Engineer: How does a binder grip a mostly helical surface where acidic, basic and greasy side chains lie close together? The target is an HK97 gp10 family phage protein from Ilumatobacter, possibly just one domain of it, and the binder is a nanobody.

The target sequence is: MKLLFTHFVDSLPADIEANLARAVVTGLDAATELVADGRNETHTSAIDSGLRVNQGLTSLNGAEVRVSGTDRFSTLEISVPWSEPDTGTSKLWAATRFASVVADEVRLAA

The starting nanobody is: QVQLVESGGGLVRTGGSLRLSCAASGSLDGYHTMKWYRQAPGLQREWIATILYHGNTYYASSVEGRFTGSRENEETVYLYLNNLEPEDTAVYYCEVRDIPTLESYWGQGTQVTVSS

In silico complex, binder last:
Amino acid sequence: MKLLFTHFVDSLPADIEANLARAVVTGLDAATELVADGRNETHTSAIDSGLRVNQGLTSLNGAEVRVSGTDRFSTLEISVPWSEPDTGTSKLWAATRFASVVADEVRLAA
Amino acid sequence: QVQLVESGGGLVRTGGSLRLSCAASGSLDGYHTMKWYRQAPGLQREWIATILYHGNTYYASSVEGRFTGSRENEETVYLYLNNLEPEDTAVYYCEVRDIPTLESYWGQGTQVTVSS
């Protein structure tokens, strides 16, 4: 099961791969204080049209950021693995901040 | 090597205001975040605010609405402390974190004392 966030962006930055990677690291750092996990070195891998967080914050490991788009604008989709034991508010809050920060960082880089 | 210097702490009465500064010097190159923490005697260090490279700022619930963080430039951030209460008495610390490497640098802290 996954928690899904969808954000519209007016345009994508040049070098989308590098900017997504930086946005992900920034989002993990911004979410750190909302969970008890401790911050780990960030490891990501490429996925179709995006990145997967393999390591960074345990609560957000497995998160994926994907880009899709139309002729006029693009969509960021951020998914976080989610299960019934994960219904605690701190993980939800951290996932929400992660997604919001990633989207803001992509918009600001455009 | 990055060096951080906090300043602006002091003694203030309940309801008063202060502006804290954190200035980085040295080889702070590229993308980073800056964070504010505080530590009262006998307590664990508490996160207060995160100021992103582009200026967006996030706060702990305990201070939201009373404290405001801002980024002056790549090397300097402020923390405006308003409506101070005796419970805000602490040493306030700044951390800069280089985002590519996750290296952290800390300042020495600045004392804030709020009298009733």
């Amino acid at each position: 099961m996954k928690l899904l966030f969808t954000h519209f962006v007016d345009s994508l930055p040049a070098d989308i791969e590098a900017n997504l990677a930086r946005a992900v690291v920034t989002g993990l750092d911004a979410a750190t204080e909302l969970v008890a996990d401790g911050r780990n070195e960030t490891h990501t891998s490429a996925i179709d049209s995006g990145l997967r967080v393999n390591q960074g914050l345990t609560s957000l490991n497995g998160a994926e950021v994907r880009v899709s788009g139309t002729d006029r604008f693009s969509t960021l989709e951020i998914s976080v693995p989610w299960s019934e034991p994960d219904t605690g508010t701190s993980k939800l809050w951290a996932a929400t901040r992660f997604a919001s920060v990633v989207a803001d960082e992509v918009r600001l880089a455009a | 090597q990055v060096q951080l210097v906090e300043s602006g702490g002091g003694l203030v009465r309940t309801g008063g205001s202060l502006r804290l500064s954190c200035a980085a010097s040295g080889s702070l190159d590229g993308y980073h975040t800056m964070k504010w923490y505080r530590q009262a005697p006998g307590l664990q260090r508490e996160w207060i605010a995160t100021i992103l490279y582009h200026g967006n700022t996030y706060y702990a619930s305990s201070v939201e609405g009373r404290f405001t963080g801002s980024r002056e430039n790549e090397e300097t951030v402020y923390l405006y402390l308003n409506n101070l209460e005796p419970e805000d008495t602490a040493v306030y610390y700044c951390e800069v974190r280089d985002i590519p490497t996750l290296e952290s640098y800390w300042g020495q802290g600045t004392q804030v004392t709020v009298s009733s």

Analyst: Burying a charge costs it its water, so polar groups need partners while nonpolar surfaces need a close fit. Every structure and binding change here is computed, not measured. Numbering runs sequentially along each chain, not by an antibody scheme. The starting nanobody, our initial working design, has no reliably predicted placement on the target.

Engineer: Would Y31->Q/H54->Y/I99->S, spread across the binder's CDR loops, bind less well than the start?

Analyst: Yes, less well by prediction. Neither version docks convincingly, so contacts cannot explain the difference. The start remains the working design.

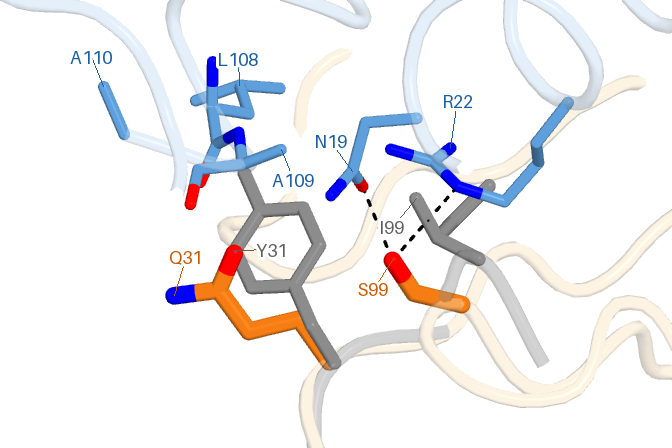
I99->S and Y31->Q near target N19, R22 and L108, with the old binder laid onto the new pose, old side chains gray, new ones orange and target residues blue. Here and below, any dashes link polar atoms that lie close in one sampled model; the text follows the consensus of the predictions, so the two can differ.

Engineer: Would H54->R/N56->R in CDR2, with P100->D in CDR3, be a step backward?

Analyst: No, a large predicted step forward, and a definite pose appears. Binder R54 forms a salt bridge with target E105, hydrogen bonds to the L108 backbone and rests against L108 and A109. Binder R56 pairs with target D104, and binder D100 with target R22. Matching opposite charges probably anchors the loops, though no single swap can take the credit. This becomes the working design.

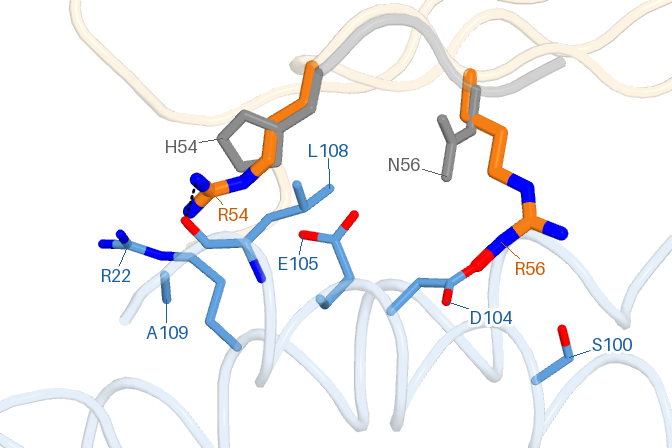
H54->R and N56->R with target R22, D104, E105, L108 and A109.

Engineer: What's the effect of S104->Q in CDR3?

Analyst: Negative, and strongly so in the prediction. The binder's serine only grazes target R39, yet with glutamine the pose becomes uncertain. A longer side chain may fit poorly there, but so faint a contact explains little. We keep serine.

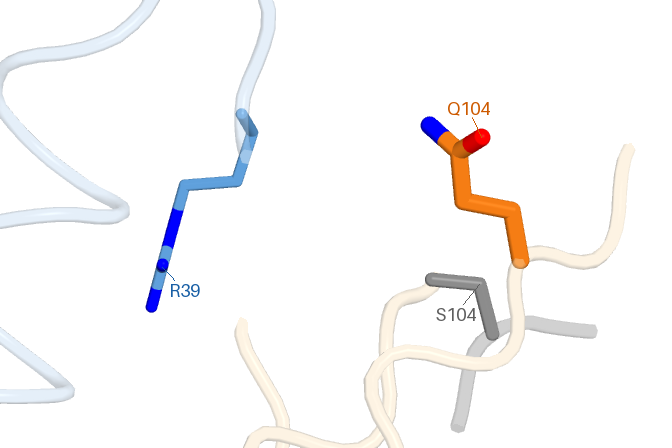
S104->Q beside target R39.

Engineer: Would R97->I, also in CDR3, bind less well than the working design?

Analyst: Yes, far less well, according to the model. Binder R97 forms a salt bridge with target D29, while lying against the like-charged target R39. Isoleucine removes that repulsion but offers D29 nothing polar, and no dependable pose remains. I infer that the acid needs a partner. Arginine stays.

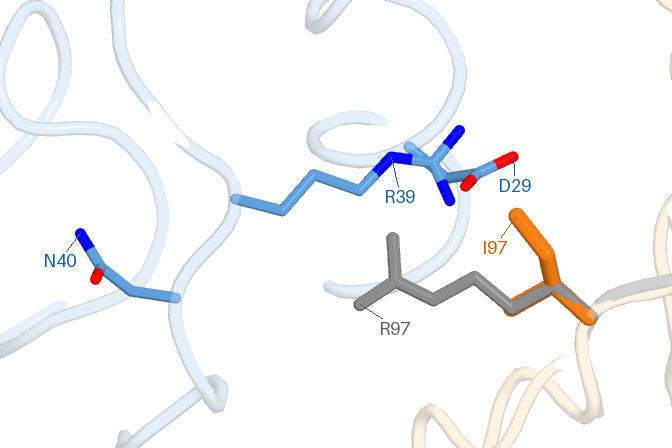
R97->I near target D29, R39 and N40, with the variant laid onto the earlier pose.

Engineer: Would Y31->W in CDR1, with E95->Q/I99->T in CDR3, set the binder back?

Analyst: Yes, predicted binding worsens. Tryptophan still leans on target R22 but loses the tyrosine's hydrogen bond to target E105. Neutral glutamine gives up the salt bridge to target R39, and threonine touches target V25 but no longer D29. Binder K35 escapes its closeness to R39, apparently too little compensation. Any of the losses could matter, and the swaps are dropped.

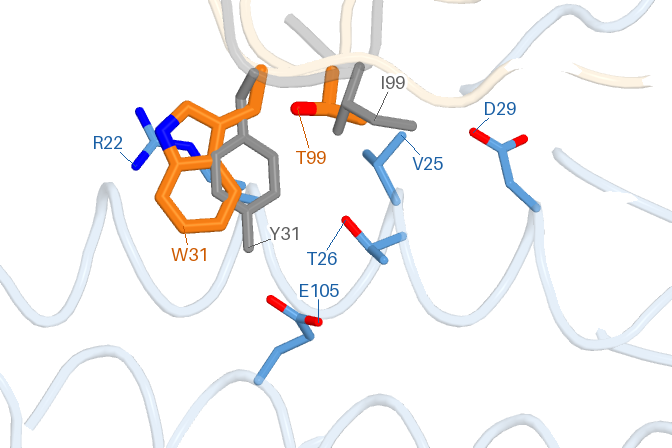
I99->T and Y31->W with target R22, V25, T26, D29 and E105.

Engineer: What does R54->N/R97->L do to binding?

Analyst: Harm, and a great deal of it by prediction. Asparagine cannot reproduce binder R54's salt bridge to target E105, and leucine cannot pair with target D29. The model no longer settles on a pose. Either loss might suffice, so both arginines stay.

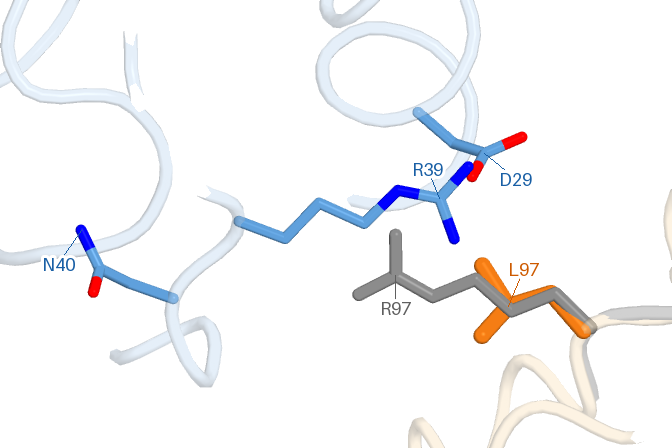
R97->L near target D29, R39 and N40, with the variant laid onto the earlier pose.

Engineer: Would R97->W alone bind less well?

Analyst: Yes, it is expected to bind far less well. The salt bridge to target D29 goes, and so does any reliable placement. A bulky, mostly nonpolar ring seems a poor substitute between target D29 and R39. The working design is unchanged.

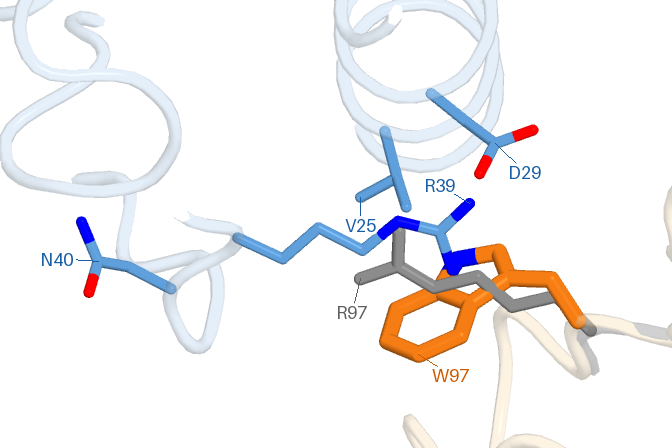
R97->W near target V25, D29 and R39, with the variant laid onto the earlier pose.

Engineer: Would L52->T in CDR2, with L102->H/S104->W in CDR3, be a step backward?

Analyst: Yes, a large one in the prediction, leaving the docking unresolved. Binder L52 sits against target T26 and V101, while binder L102 brushes V25, E41 and T42, and the serine brushes R39. Threonine may underfill the leucine's spot, or the new rings may crowd the edge. We cannot separate them, and keep none.

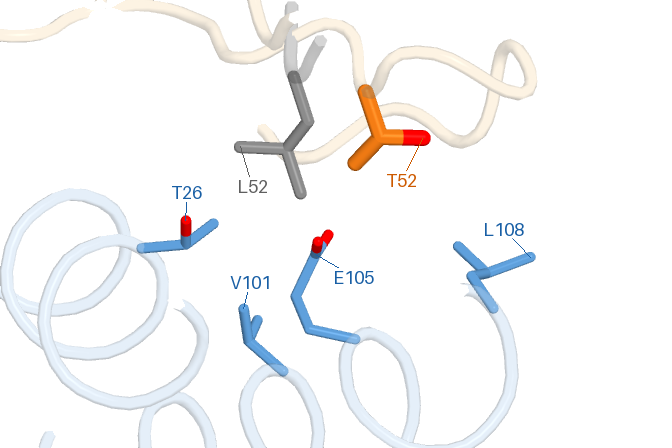
L52->T with target T26, V101, E105 and L108.

Engineer: And the effect of E95->D in CDR3?

Analyst: Positive, by prediction. The shorter acid keeps the salt bridge to target R39, and the contacts around it shift. Binder T33 now meets target D29, binder R97 hydrogen bonds to target T42, and binder L102 settles against target V25. In exchange, binder Y31 and R54 lose their hydrogen bonds to target E105 and the L108 backbone, and binder K35 loses a salt bridge to D29. Perhaps the shorter reach lets the nanobody seat better. D95 joins the working design.

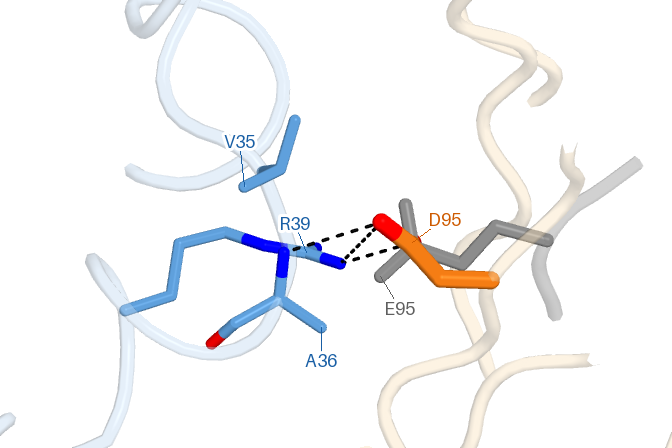
E95->D with target V35, A36 and R39.

Engineer: Would D95->E/I99->R bind less well than that?

Analyst: Yes, far less well in the model, with no trustworthy pose. The acid facing target R39 lengthens again, and binder I99, which lies on target R22 and V25, becomes positive. Glutamate has supported a pose before, so I suspect repulsion between the new arginine and R22, though that swap is not isolated. Both are dropped.

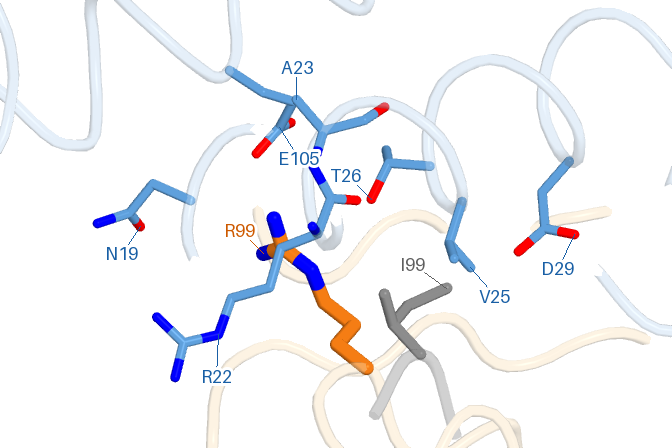
I99->R with target R22, V25, T26 and D29.

Engineer: Would L52->M/R97->K/S104->A move things backward?

Analyst: Yes, predicted binding worsens sharply and the pose becomes doubtful. Binder L52 fits against target T26, A30 and V101, binder R97 links target D29 and T42, and the serine has no lasting contact. Methionine keeps the greasiness and lysine the charge, so shape may matter too, but the culprit is unclear. Nothing carries forward.

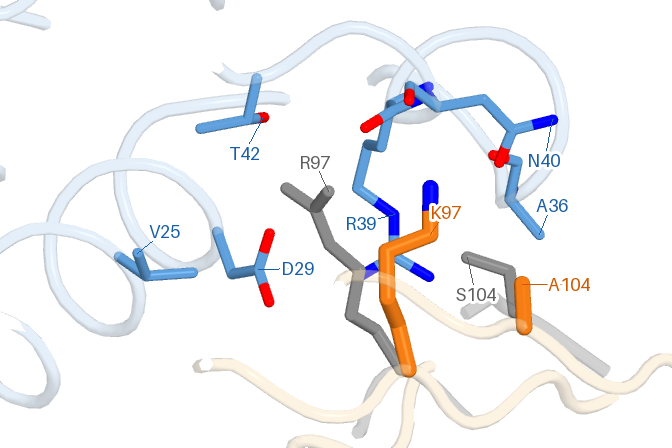
R97->K and S104->A near target D29, R39 and T42, with the variant laid onto the earlier pose.

Engineer: What is the verdict on K35->E, at the end of CDR1?

Analyst: Negative, heavily so by prediction. Binder K35 sits near target R39, so reversing its charge looks attractive. But the lysine donates a hydrogen bond to the target D29 backbone, which glutamate cannot do, and an acid there may be repelled by D29 itself. No clear pose survives, and lysine stays.

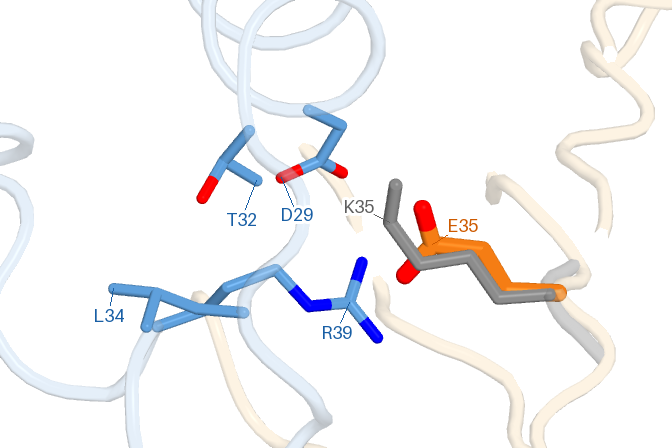
K35->E near target D29, T32 and R39, with the variant laid onto the earlier pose.

Engineer: Would Y31->W/T50->V/S104->N, touching each CDR, bind less well?

Analyst: Yes, far less well by prediction, although it still docks. Tryptophan lies on target R22 as tyrosine does. Valine keeps the threonine's light touch on target A30 but not on D29, and asparagine, like serine, finds no steady partner. Binder K35 regains its salt bridge to D29, while binder R97 loses its hydrogen bond to target T42. These modest shifts hardly explain so large a drop. The swaps are discarded.

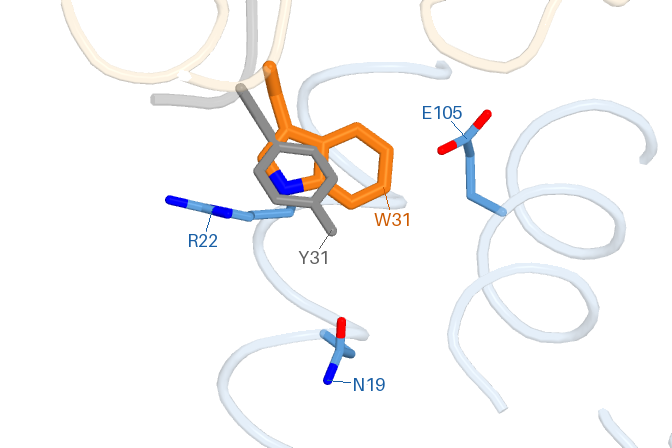
Y31->W with target N19, R22 and E105.

Engineer: Would L52->S/L102->Y be a setback?

Analyst: Yes, a severe predicted setback, with no settled pose. Small, polar serine probably cannot cover target T26, A30 and V101 as leucine does, and tyrosine may be too large for the spot against target V25 and T42. The blame cannot be divided, and both binder leucines stay.

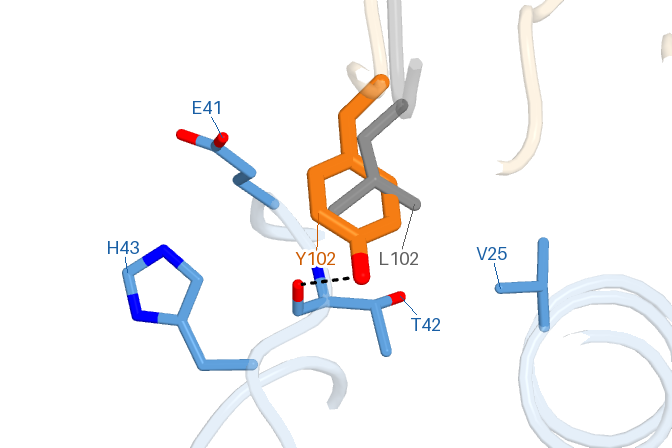
L102->Y with target V25, E41, T42 and H43.

Engineer: What is the effect of Y31->R/R54->Y/D95->E?

Analyst: Negative, and the computed drop is large. The swaps put a positive charge where binder Y31 meets target R22, remove the charge that pairs with target E105 beside L108, and lengthen the acid facing target R39. Each could plausibly hurt, and together they leave the placement uncertain. The working design stands.

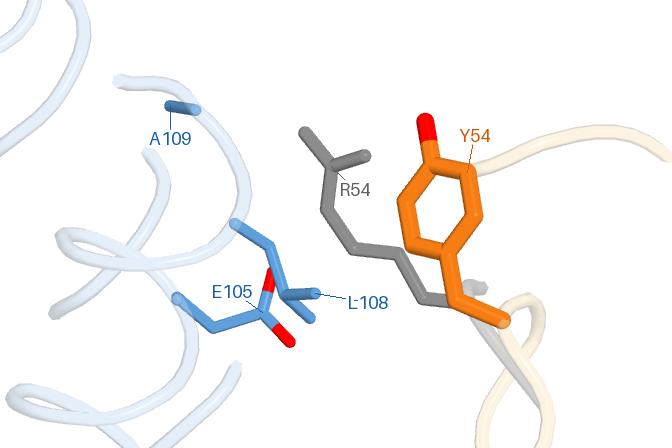
R54->Y with target E105, L108 and A109.

Engineer: Would H32->N in CDR1, with S104->T, bind less well?

Analyst: No, it is predicted to bind better. Neither residue at binder position 32 holds a steady contact, and the threonine only skims target R39. Elsewhere, binder Y53 comes to rest on target T26 while binder Y58 leaves target V101. The contacts give no clear reason, and the effect may come through loop shape. Both swaps enter the working design.

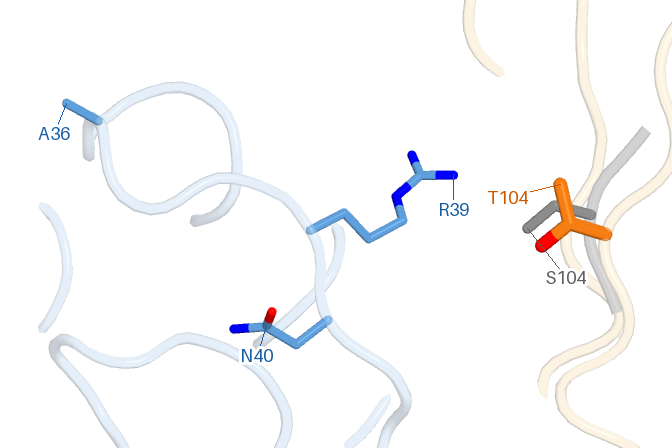
S104->T with target A36, R39 and N40.

Engineer: Would R97->H be a step backward?

Analyst: No, a predicted step forward. The binder's arginine has a salt bridge to target D29 and a hydrogen bond to T42. Histidine gives those up, but hydrogen bonds to D29 and lies against it. Binder L52 and Y58 pick up contact with target V101, and binder R56 hydrogen bonds to target S100. Binder K35 is no longer close to target R39 or pressed against D29, and binder Y53 leaves target T26. A compact polar partner for D29 seems to serve without a full positive charge. Histidine is kept.

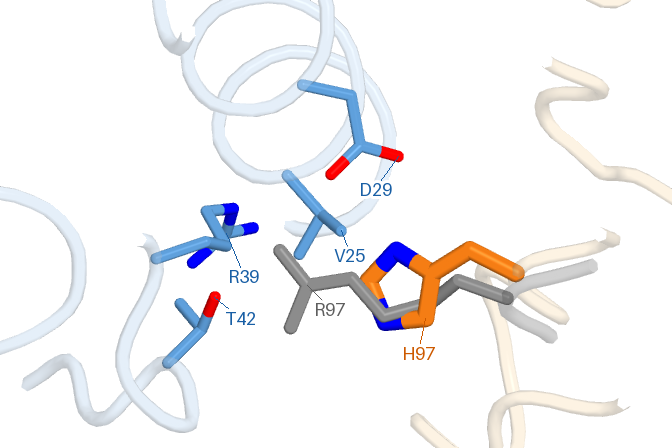
R97->H with target V25, D29, R39 and T42.

Engineer: Which design comes out best overall?

Analyst: That one, which carries H32->N/H54->R/N56->R/E95->D/R97->H/P100->D/S104->T. It has a confidently modelled interface and is predicted to bind far better than the start.

Its sequence is: QVQLVESGGGLVRTGGSLRLSCAASGSLDGYNTMKWYRQAPGLQREWIATILYRGRTYYASSVEGRFTGSRENEETVYLYLNNLEPEDTAVYYCDVHDIDTLETYWGQGTQVTVSS

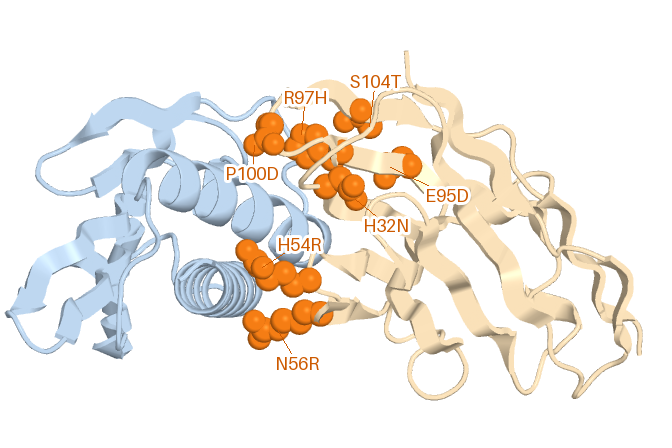
The whole final complex, with the target pale blue, the binder pale orange and side chains that differ from the start as orange spheres.

Engineer: So what does this target want from a binder?

Analyst: The predictions favor matched charges around a nonpolar patch. Binder R54 and R56 pair with target E105 and D104, binder D100 with target R22, and binder K35 with target E33, on which framework W47 also rests. Target D29 takes hydrogen bonds from binder T33 and H97, and from K35 through its backbone.

For packing, they favor binder L52 against target T26, A30 and V101, binder Y58 against target A30, R97 and V101, binder I99 and L102 on target V25, and binder Y31 on target R22. Aspartate is preferred to glutamate at binder 95, although it holds no steady contact in the final model.

They disfavor an acid at binder 35, glutamine at binder 104, and greasy or bulky nonpolar replacements at binder 97. More tentatively, since those swaps come in groups, avoid losing the arginine at binder 54, shrinking binder L52, or placing positive charge opposite target R22.